Editing a minibinder against a YwqK family antitoxin

A phenylalanine on one of the target's strands, surrounded by other aromatic and aliphatic side chains, lay beneath the second helix of a 94-residue minibinder. The target was a YwqK family toxin-antitoxin system antitoxin from Aureivirga, possibly just one domain of it. All structures and binding effects here were computed rather than measured, and may be mistaken.

Target sequence: MKKVLFTISVLIGLGLSAQTKEPTYEKNEDLVKVTYYHDNGEVREQGFFKDKRLHGTWVKYNSNGEKVTLGNYYNGKKVGKWLFWQDDVLKEVNYDNNQVASVSKWKEASKVAYK

Starting binder: MTAKQRIAQGKLFIEATKELSEAAKSGEVDEKEAKKLFREMLKEVEKLELQVDILIAVAEARQGEPDQEELISLLNQAEEALKEAASLLKEALQ

In silico complex, binder last:
């Protein structure tokens, strides 16, 4: 009995976290904003979740806080323009319901120009 | 928290729910106190279910990357354990 009450209080009151910052979840009605972090505490990935699926704007950052991916999901599927930054190249992939419709590559543009 | 840790946590909720139910039935724990604990446990289990649902959706969007199939398999096991825990908790609260 004492062991089970101790277990319950651990399960309810304490998350056992290793050395990494745990993700955060901000729920508003049926929309959840989720944030994942790098080991150094900087934001790694952030986006929205709705009706058990990825939804809305999703963004990934490298450990220096620079965007490396920006795009949108609708009902769990990639849609519209997706931007990938790798080295000094910006890759634009346009999706139609997870299917690649076109691919373009550009010299690295200022990350300020893509919001 | 790893996917394996999430499975273990779900199983601990299952075990704790069953043991608390027995203790309440035998009179070792006051029924009113037990119901308070069941409600708090259910609240936490439902929060964990949401987190696992999100992790599965993220992993599914990344299929083709290394180890995502194993990760999805483990996360599904965590979801099953948490759903069983939630079912037992809801039953205990009726």
């Amino acid at each position: 009995m004492k062991k089970v009450l101790f277990t319950i209080s651990v399960l309810i009151g304490l998350g056992l976290s290793a050395q990494t910052k745990e993700p955060t979840y901000e729920k508003n009605e049926d929309l959840v904003k989720v944030t994942y972090y790098h080991d150094n505490g900087e934001v790694r990935e952030q986006g929205f979740f709705k009706d058990k699926r990825l939804h809305g704007t999703w963004v990934k950052y490298n450990s220096n806080g620079e965007k490396v991916t920006l795009g949108n999901y609708y009902n769990g599927k990639k849609v519209g323009k997706w931007l990938f930054w790798q080295d000094d190249v910006l890759k634009e992939v346009n999706y139609d319901n997870n299917q690649v419709a076109s691919v373009s590559k550009w010299k690295e543009a200022s990350k300020v120009a893509y919001k | 928290m790893t996917a394996k840790q999430r499975i273990a946590q779900g199983k601990l909720f299952i075990e704790a729910t069953k043991e608390l139910s027995e203790a309440a039935k035998s009179g070792e724990v006051d029924e009113k106190e037990a119901k308070k604990l069941f409600r708090e446990m259910l609240k936490e289990v439902e929060k964990l279910e949401l987190q696992v649902d999100i992790l599965i959706a993220v992993a599914e969007a990344r299929q083709g990357e290394p180890d995502q199939e194993e990760l999805i398999s483990l996360l599904n096991q965590a979801e099953e354990a948490l759903k069983e825990a939630a079912s037992l908790l809801k039953e205990a609260l009726q």

Each variant was made from the baseline, meaning the best design so far, and compared with it. Edits always refer to the binder.

1. Predicted binding after V29I was on par with that of the baseline. Val29, in a binder loop, had packed against the target's Met1, whereas the slightly larger isoleucine only grazed target Met1 and Leu5. The extra carbon apparently added nothing useful, and the edit was dropped.

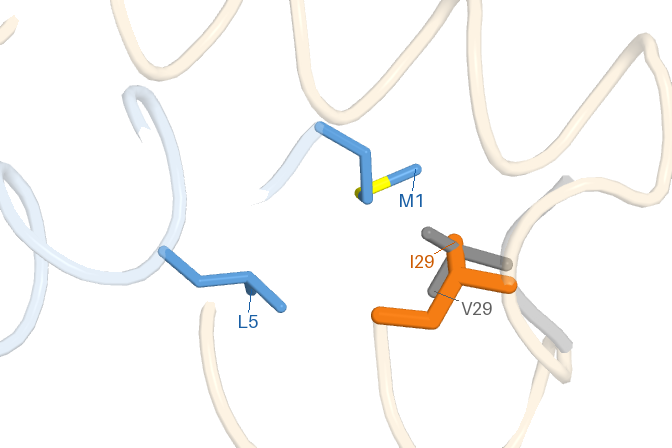
V29I beside target Met1 and Leu5, with the old side chain in gray, the new one in orange and target residues in blue. In every panel, a dashed line is a polar contact in that particular model; a bond that most other predictions lack is treated as absent in the text.

2. F13V+Q51I+R62L against the baseline gave the baseline a large predicted advantage. Binder Phe13 had rested on target Leu11, and Gln51 on target Tyr25. Binder Arg62 had formed a salt bridge with target Glu45, though near the like charges of target Arg44 and Lys60. Leucine cannot make that bridge, but with no reliable pose for the variant, no single edit could be blamed.

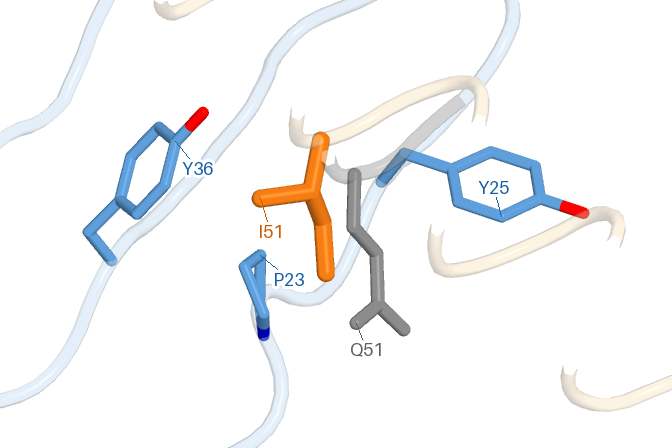
Q51I with target Pro23, Tyr25 and Tyr36.

3. With L50E, the binder was predicted to hold the target far less firmly. Leu50, on binder helix 2, had packed against target Val32 and Phe49, and its replacement left no dependable pose. A carboxylate there would probably give up water without finding a partner on those nonpolar side chains.

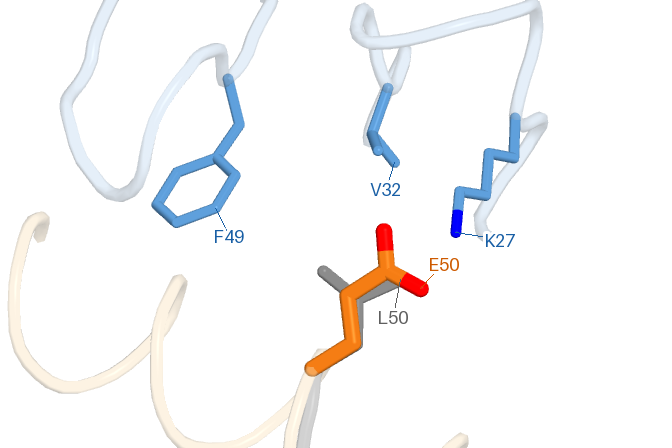
L50E, laid onto the earlier design's pose, with target Lys27, Val32 and Phe49.

4. In the D53V variant, modelled recognition of the target was poorer. Asp53, on binder helix 2, had packed on target Phe49 and formed a salt bridge with target Lys52. Valine touched both but could not pair charges, and binder Leu50 lost its contacts with target Val32 and Phe49. Nonpolar contact seemed a poor substitute for the bridge.

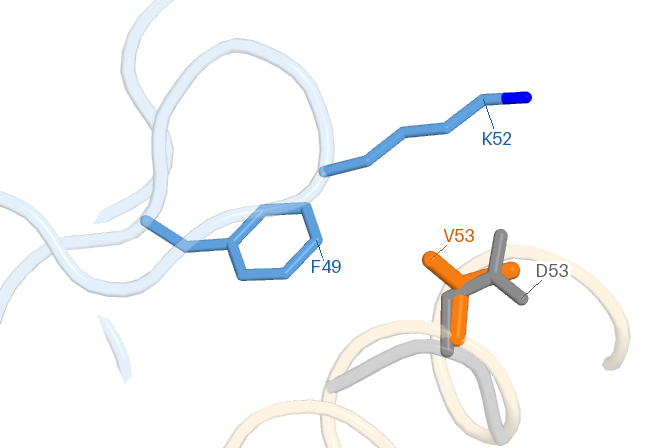
D53V with target Phe49 and Lys52.

5. The binder was altered by M1R+F13H+L20Q, and its predicted grip loosened. Binder Met1 had only brushed target Glu22, and arginine found no steady partner. On helix 1, His13 grazed target Ser9 and Ile12 instead of packing on Leu11, while Gln20 lost leucine's contact with target Ile8. The pose shifted and further contacts with the target's helix disappeared, plausibly because polar side chains suited that greasy surface poorly.

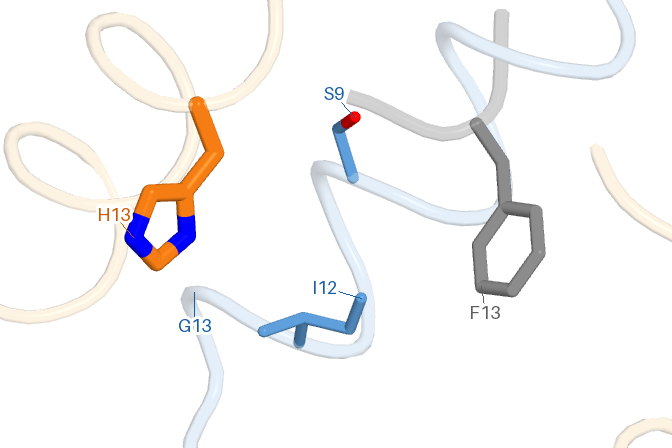
F13H, with the old binder laid onto the new pose, near target Ser9, Ile12 and Gly13.

6. Computed binding after F13I+A16E+D53S was worse than that of the baseline. Binder Glu16 reached target Thr7, where alanine had only skimmed the target's helix. However, binder Ile13 lost target Leu11, and Ser53 gave up the bridge to target Lys52 and scarcely met Phe49. Packing on target Met1, Val4 and Ile8 also thinned, so the losses may have outweighed the new contact.

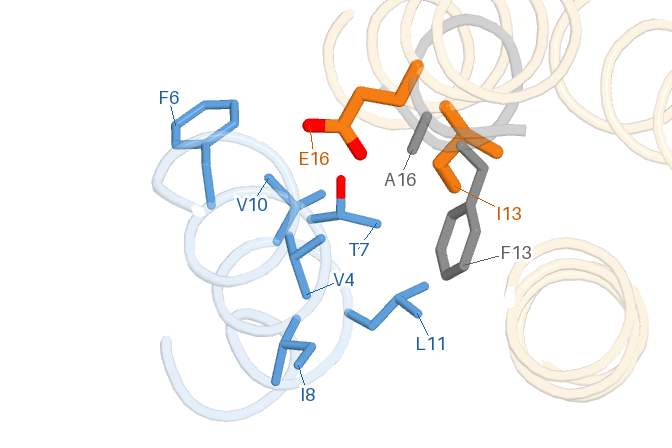
A16E and F13I with target Val4, Phe6, Thr7, Ile8, Val10 and Leu11.

7. L37V+D53Y+E79Q against the baseline went heavily to the baseline in the prediction. Binder Leu37 had lightly touched target Leu5 and Ile8, and Glu79, on helix 3, had lightly touched target Lys52. The variant removed two negative charges near that lysine, including its salt-bridge partner. That may have contributed, but no trustworthy pose emerged to show it.

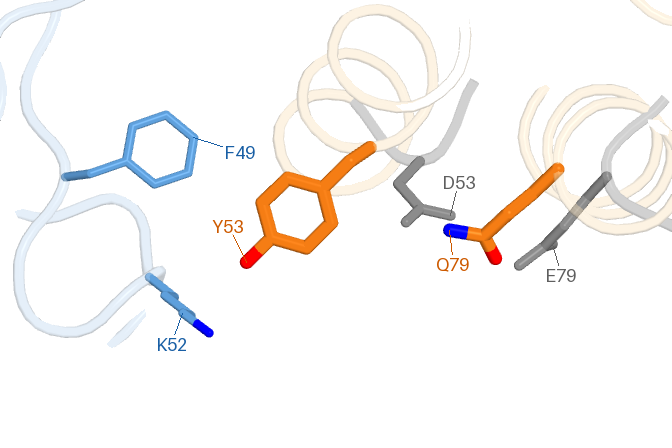
D53Y and E79Q with target Phe49 and Lys52.

8. With L12K+L37M+A57D, the binder was expected to hold the target much less firmly. Binder Leu12 had packed on target Leu11, and Ala57 on target Phe49 and Leu54, while Leu37 made only glancing contact. The pose became uncertain, perhaps because two nonpolar contact points now carried charges.

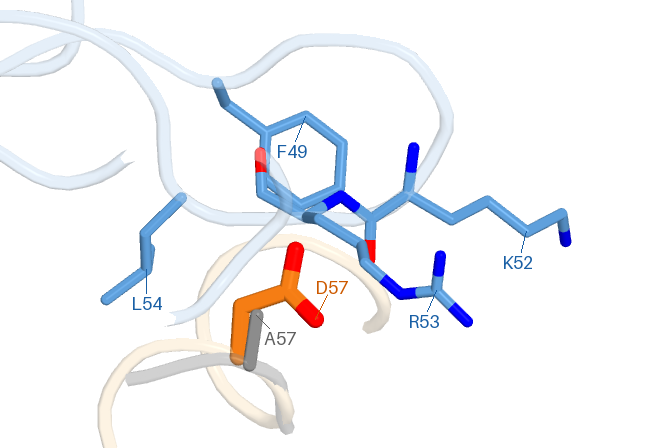
A57D, laid onto the earlier design's pose, with target Phe49, Lys52, Arg53 and Leu54.

9. In the L50M variant, predicted recognition was poorer. Methionine kept leucine's contact with target Val32 but exchanged Phe49 for Tyr25. Since both side chains are nonpolar, the result suggested that shape also mattered, with branched leucine fitting better than a flexible, unbranched chain.

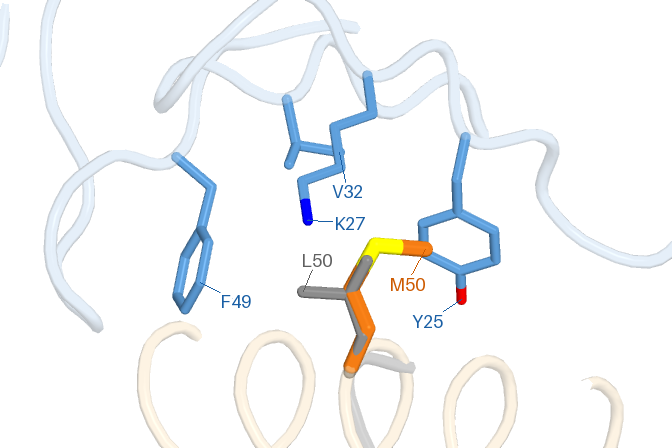
L50M with target Tyr25, Lys27, Val32 and Phe49.

10. A23R+L37M+L50V loosened the binder's modelled grip. Binder Arg23 packed on target Val4 where alanine had met Met1, and binder Met37 turned a light touch on target Leu5 into packing. The shorter Val50 made no steady contact, and the binder also lost some packing on target Ile8 and Ile12. This fitted a preference for leucine at position 50 without isolating it.

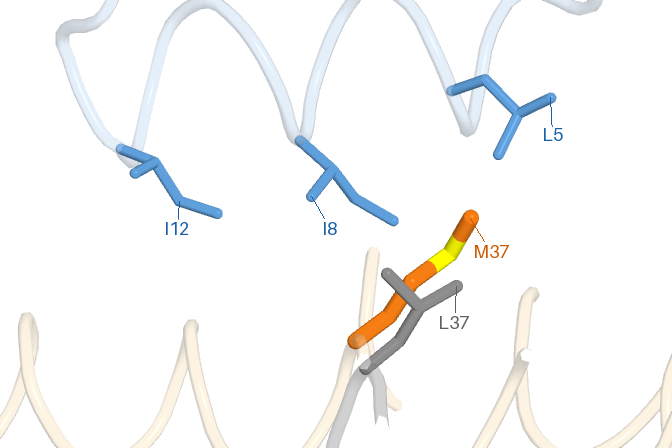
L37M with target Leu5, Ile8 and Ile12.

11. Predicted binding after A16D+I54Y+A61L was far worse than that of the baseline. Binder Tyr54 kept isoleucine's contacts with target Tyr25, Val34 and Phe49, added Tyr36, Leu54 and Trp58, and hydrogen-bonded to Glu45. Binder Asp16 reached target Thr7, and Leu61 touched target Leu54 as well as Tyr73. Yet binder Leu50 and Ala57 came off target Phe49, and Leu55 off Tyr36. The added bulk may have disturbed the seating of helix 2, so more contacts need not mean a better fit.

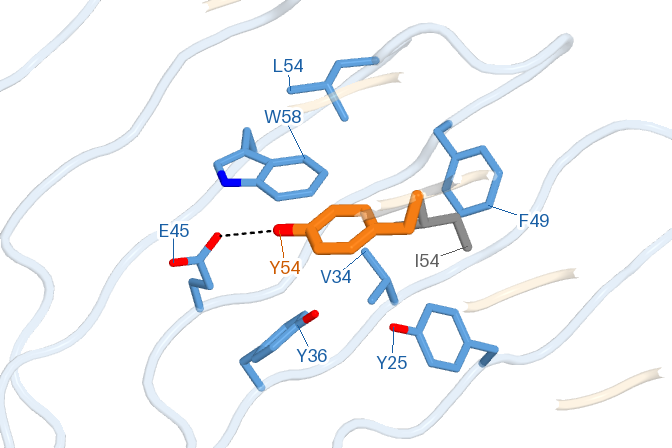
I54Y with target Tyr25, Val34, Tyr36, Glu45, Phe49, Leu54 and Trp58.

12. M41N+L55Y+A57R against the baseline left the baseline far ahead in computed binding. Binder Met41 had packed on target Ile8 and Ile12, Leu55 on Tyr36, and Ala57 on Phe49 and Leu54. No credible pose remained. Lost nonpolar packing at position 41 and crowding at 55 or 57 were all possible causes.

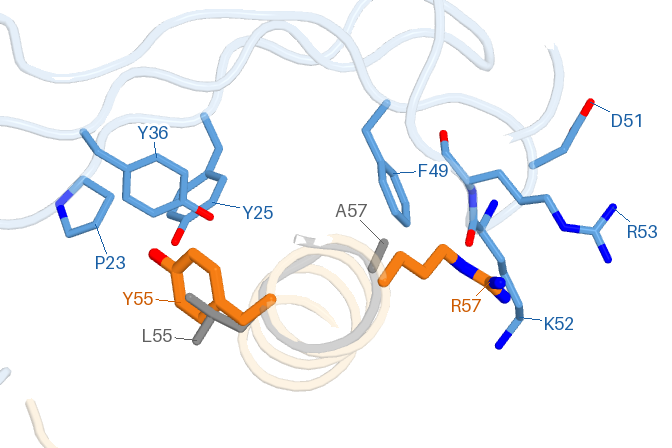
A57R and L55Y, laid onto the earlier design's pose, near target Tyr25, Tyr36, Phe49 and Lys52.

13. With E40I+L50M+S73K, the binder held the target less firmly in the model. Binder Ile40 packed on target Ile12, which glutamate had only brushed, and position 73 stayed out of steady contact. Met50 again traded target Phe49 for Tyr25. As L50M alone had been unfavorable, it was the likeliest cause.

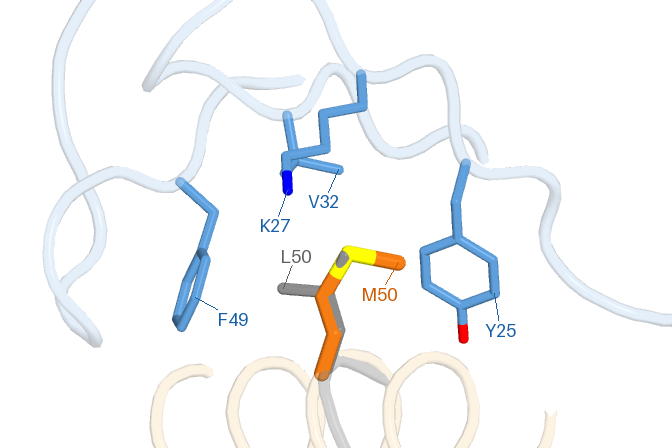
L50M with target Tyr25, Lys27, Val32 and Phe49.

14. In the R6Y variant, predicted recognition was better. Arg6, on binder helix 1, had made no steady target contact, and tyrosine only grazed target Tyr25. So faint a contact did not readily explain the gain. This variant became the baseline.

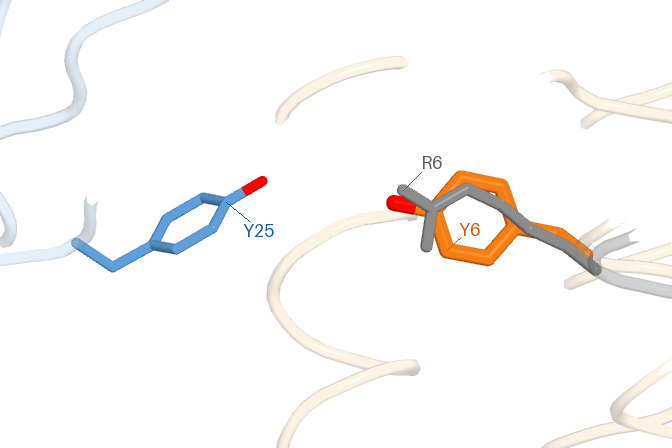
R6Y with target Tyr25.

15. The binder was next altered by Q51E+I54V+L55E, and its predicted grip tightened. Binder Glu51 still packed on target Tyr25, and the smaller Val54 kept Tyr25, Val34 and Phe49. Binder Glu55 retained leucine's packing on target Tyr36 and added hydrogen bonds to Tyr25 and Tyr36. Tyrosine hydroxyls are good partners for a carboxylate, which offered a plausible explanation, though no edit was tested alone. Elsewhere, binder Glu44 gained packing on target Ile12 and Asp53 on Lys52, while Leu50 left Phe49. All three edits joined R6Y in the baseline.

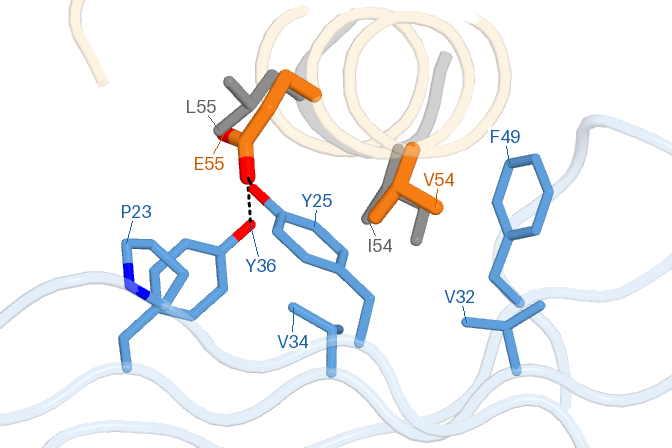
I54V and L55E with target Pro23, Tyr25, Val32, Val34, Tyr36 and Phe49.

16. Computed binding after D30S+E40L+E49K was level with that of the baseline. Binder loop position 30 had no steady contact either way, and Leu40 packed on target Ile12, as glutamate did in this baseline. Binder Lys49 brought a like charge near target Lys52 without evident net cost. The edits were not kept.

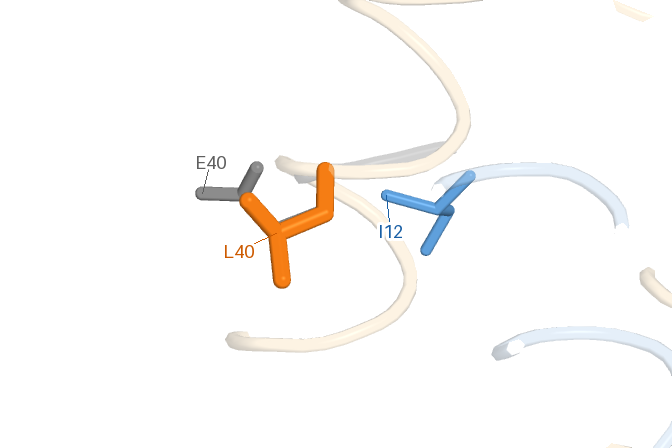
E40L with target Ile12.

17. M1Q+E51I+A57S against the baseline gave the baseline a wide predicted lead. Binder Gln1 kept the backbone hydrogen bond to target Glu22, and Ile51 still packed on target Tyr25. Ser57 retained alanine's contacts and hydrogen-bonded to the backbone of target Lys52. However, binder Asp53 lost its packing and salt bridge with that lysine, and Val58 left target Trp58. Those indirect losses may have outweighed the new bond.

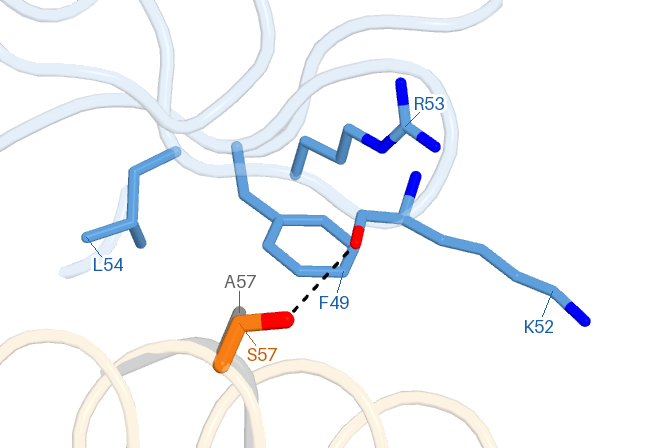
A57S with target Phe49, Lys52, Arg53 and Leu54.

18. With A16V+E19S+E44P, the binder was predicted to hold the target about as firmly. Binder Val16 packed on target Thr7 and Ile8, improving on alanine's light touch, while Ser19 lost target Val4 and Pro44 lost Ile12. Binder Leu20 moved from target Ile8 to Val4. Gains and losses perhaps cancelled, and the baseline stood.

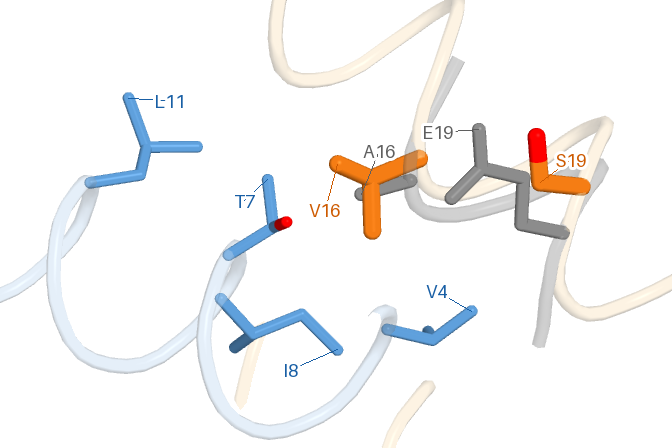
A16V and E19S with target Val4, Thr7, Ile8 and Leu11.

The best design was variant 15, carrying R6Y+Q51E+I54V+L55E. It was predicted to bind far better than the starting design, with a confidently modelled interface.

Final binder: MTAKQYIAQGKLFIEATKELSEAAKSGEVDEKEAKKLFREMLKEVEKLELEVDVEIAVAEARQGEPDQEELISLLNQAEEALKEAASLLKEALQ

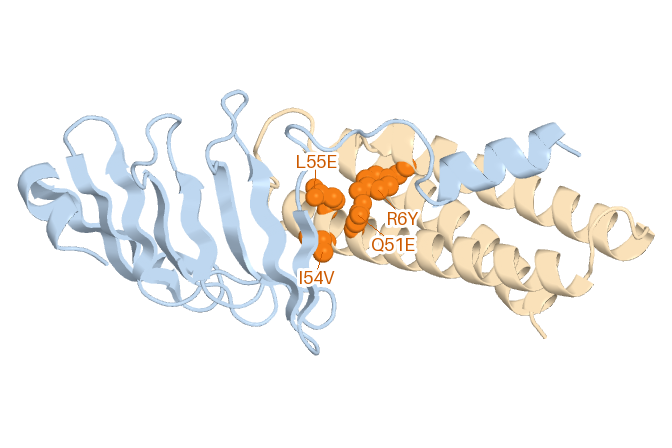
The final complex, with the target in pale blue, the binder in pale orange and side chains that differ from the start as orange spheres.

Overall, the predictions favored a close fit of binder helix 2 on the target's strands. They preferred leucine at position 50, by target Val32, and aspartate at 53, paired with target Lys52, and single edits supported both choices. Evidence from combined edits favored valine at 54 over target Phe49, alanine at 57, and glutamates at 51 and 55 by the target's tyrosines, with Glu55 accepting hydrogen bonds. Binder Val58, Ala61 and Arg62 completed this face against target Trp58, Tyr73 and Glu45. Tyrosine was favored at binder position 6, for unclear reasons.

Against the target's helix, the predictions favored keeping the binder's nonpolar Leu12, Phe13, Leu20 and Met41 on target Ile8, Leu11 and Ile12, while binder positions 29 and 40 seemed more tolerant. Changes to avoid, on this computed evidence, were replacing Leu50 or Asp53 and, less certainly, adding bulk at 54, placing isoleucine at 51, or putting a larger or polar side chain at 57.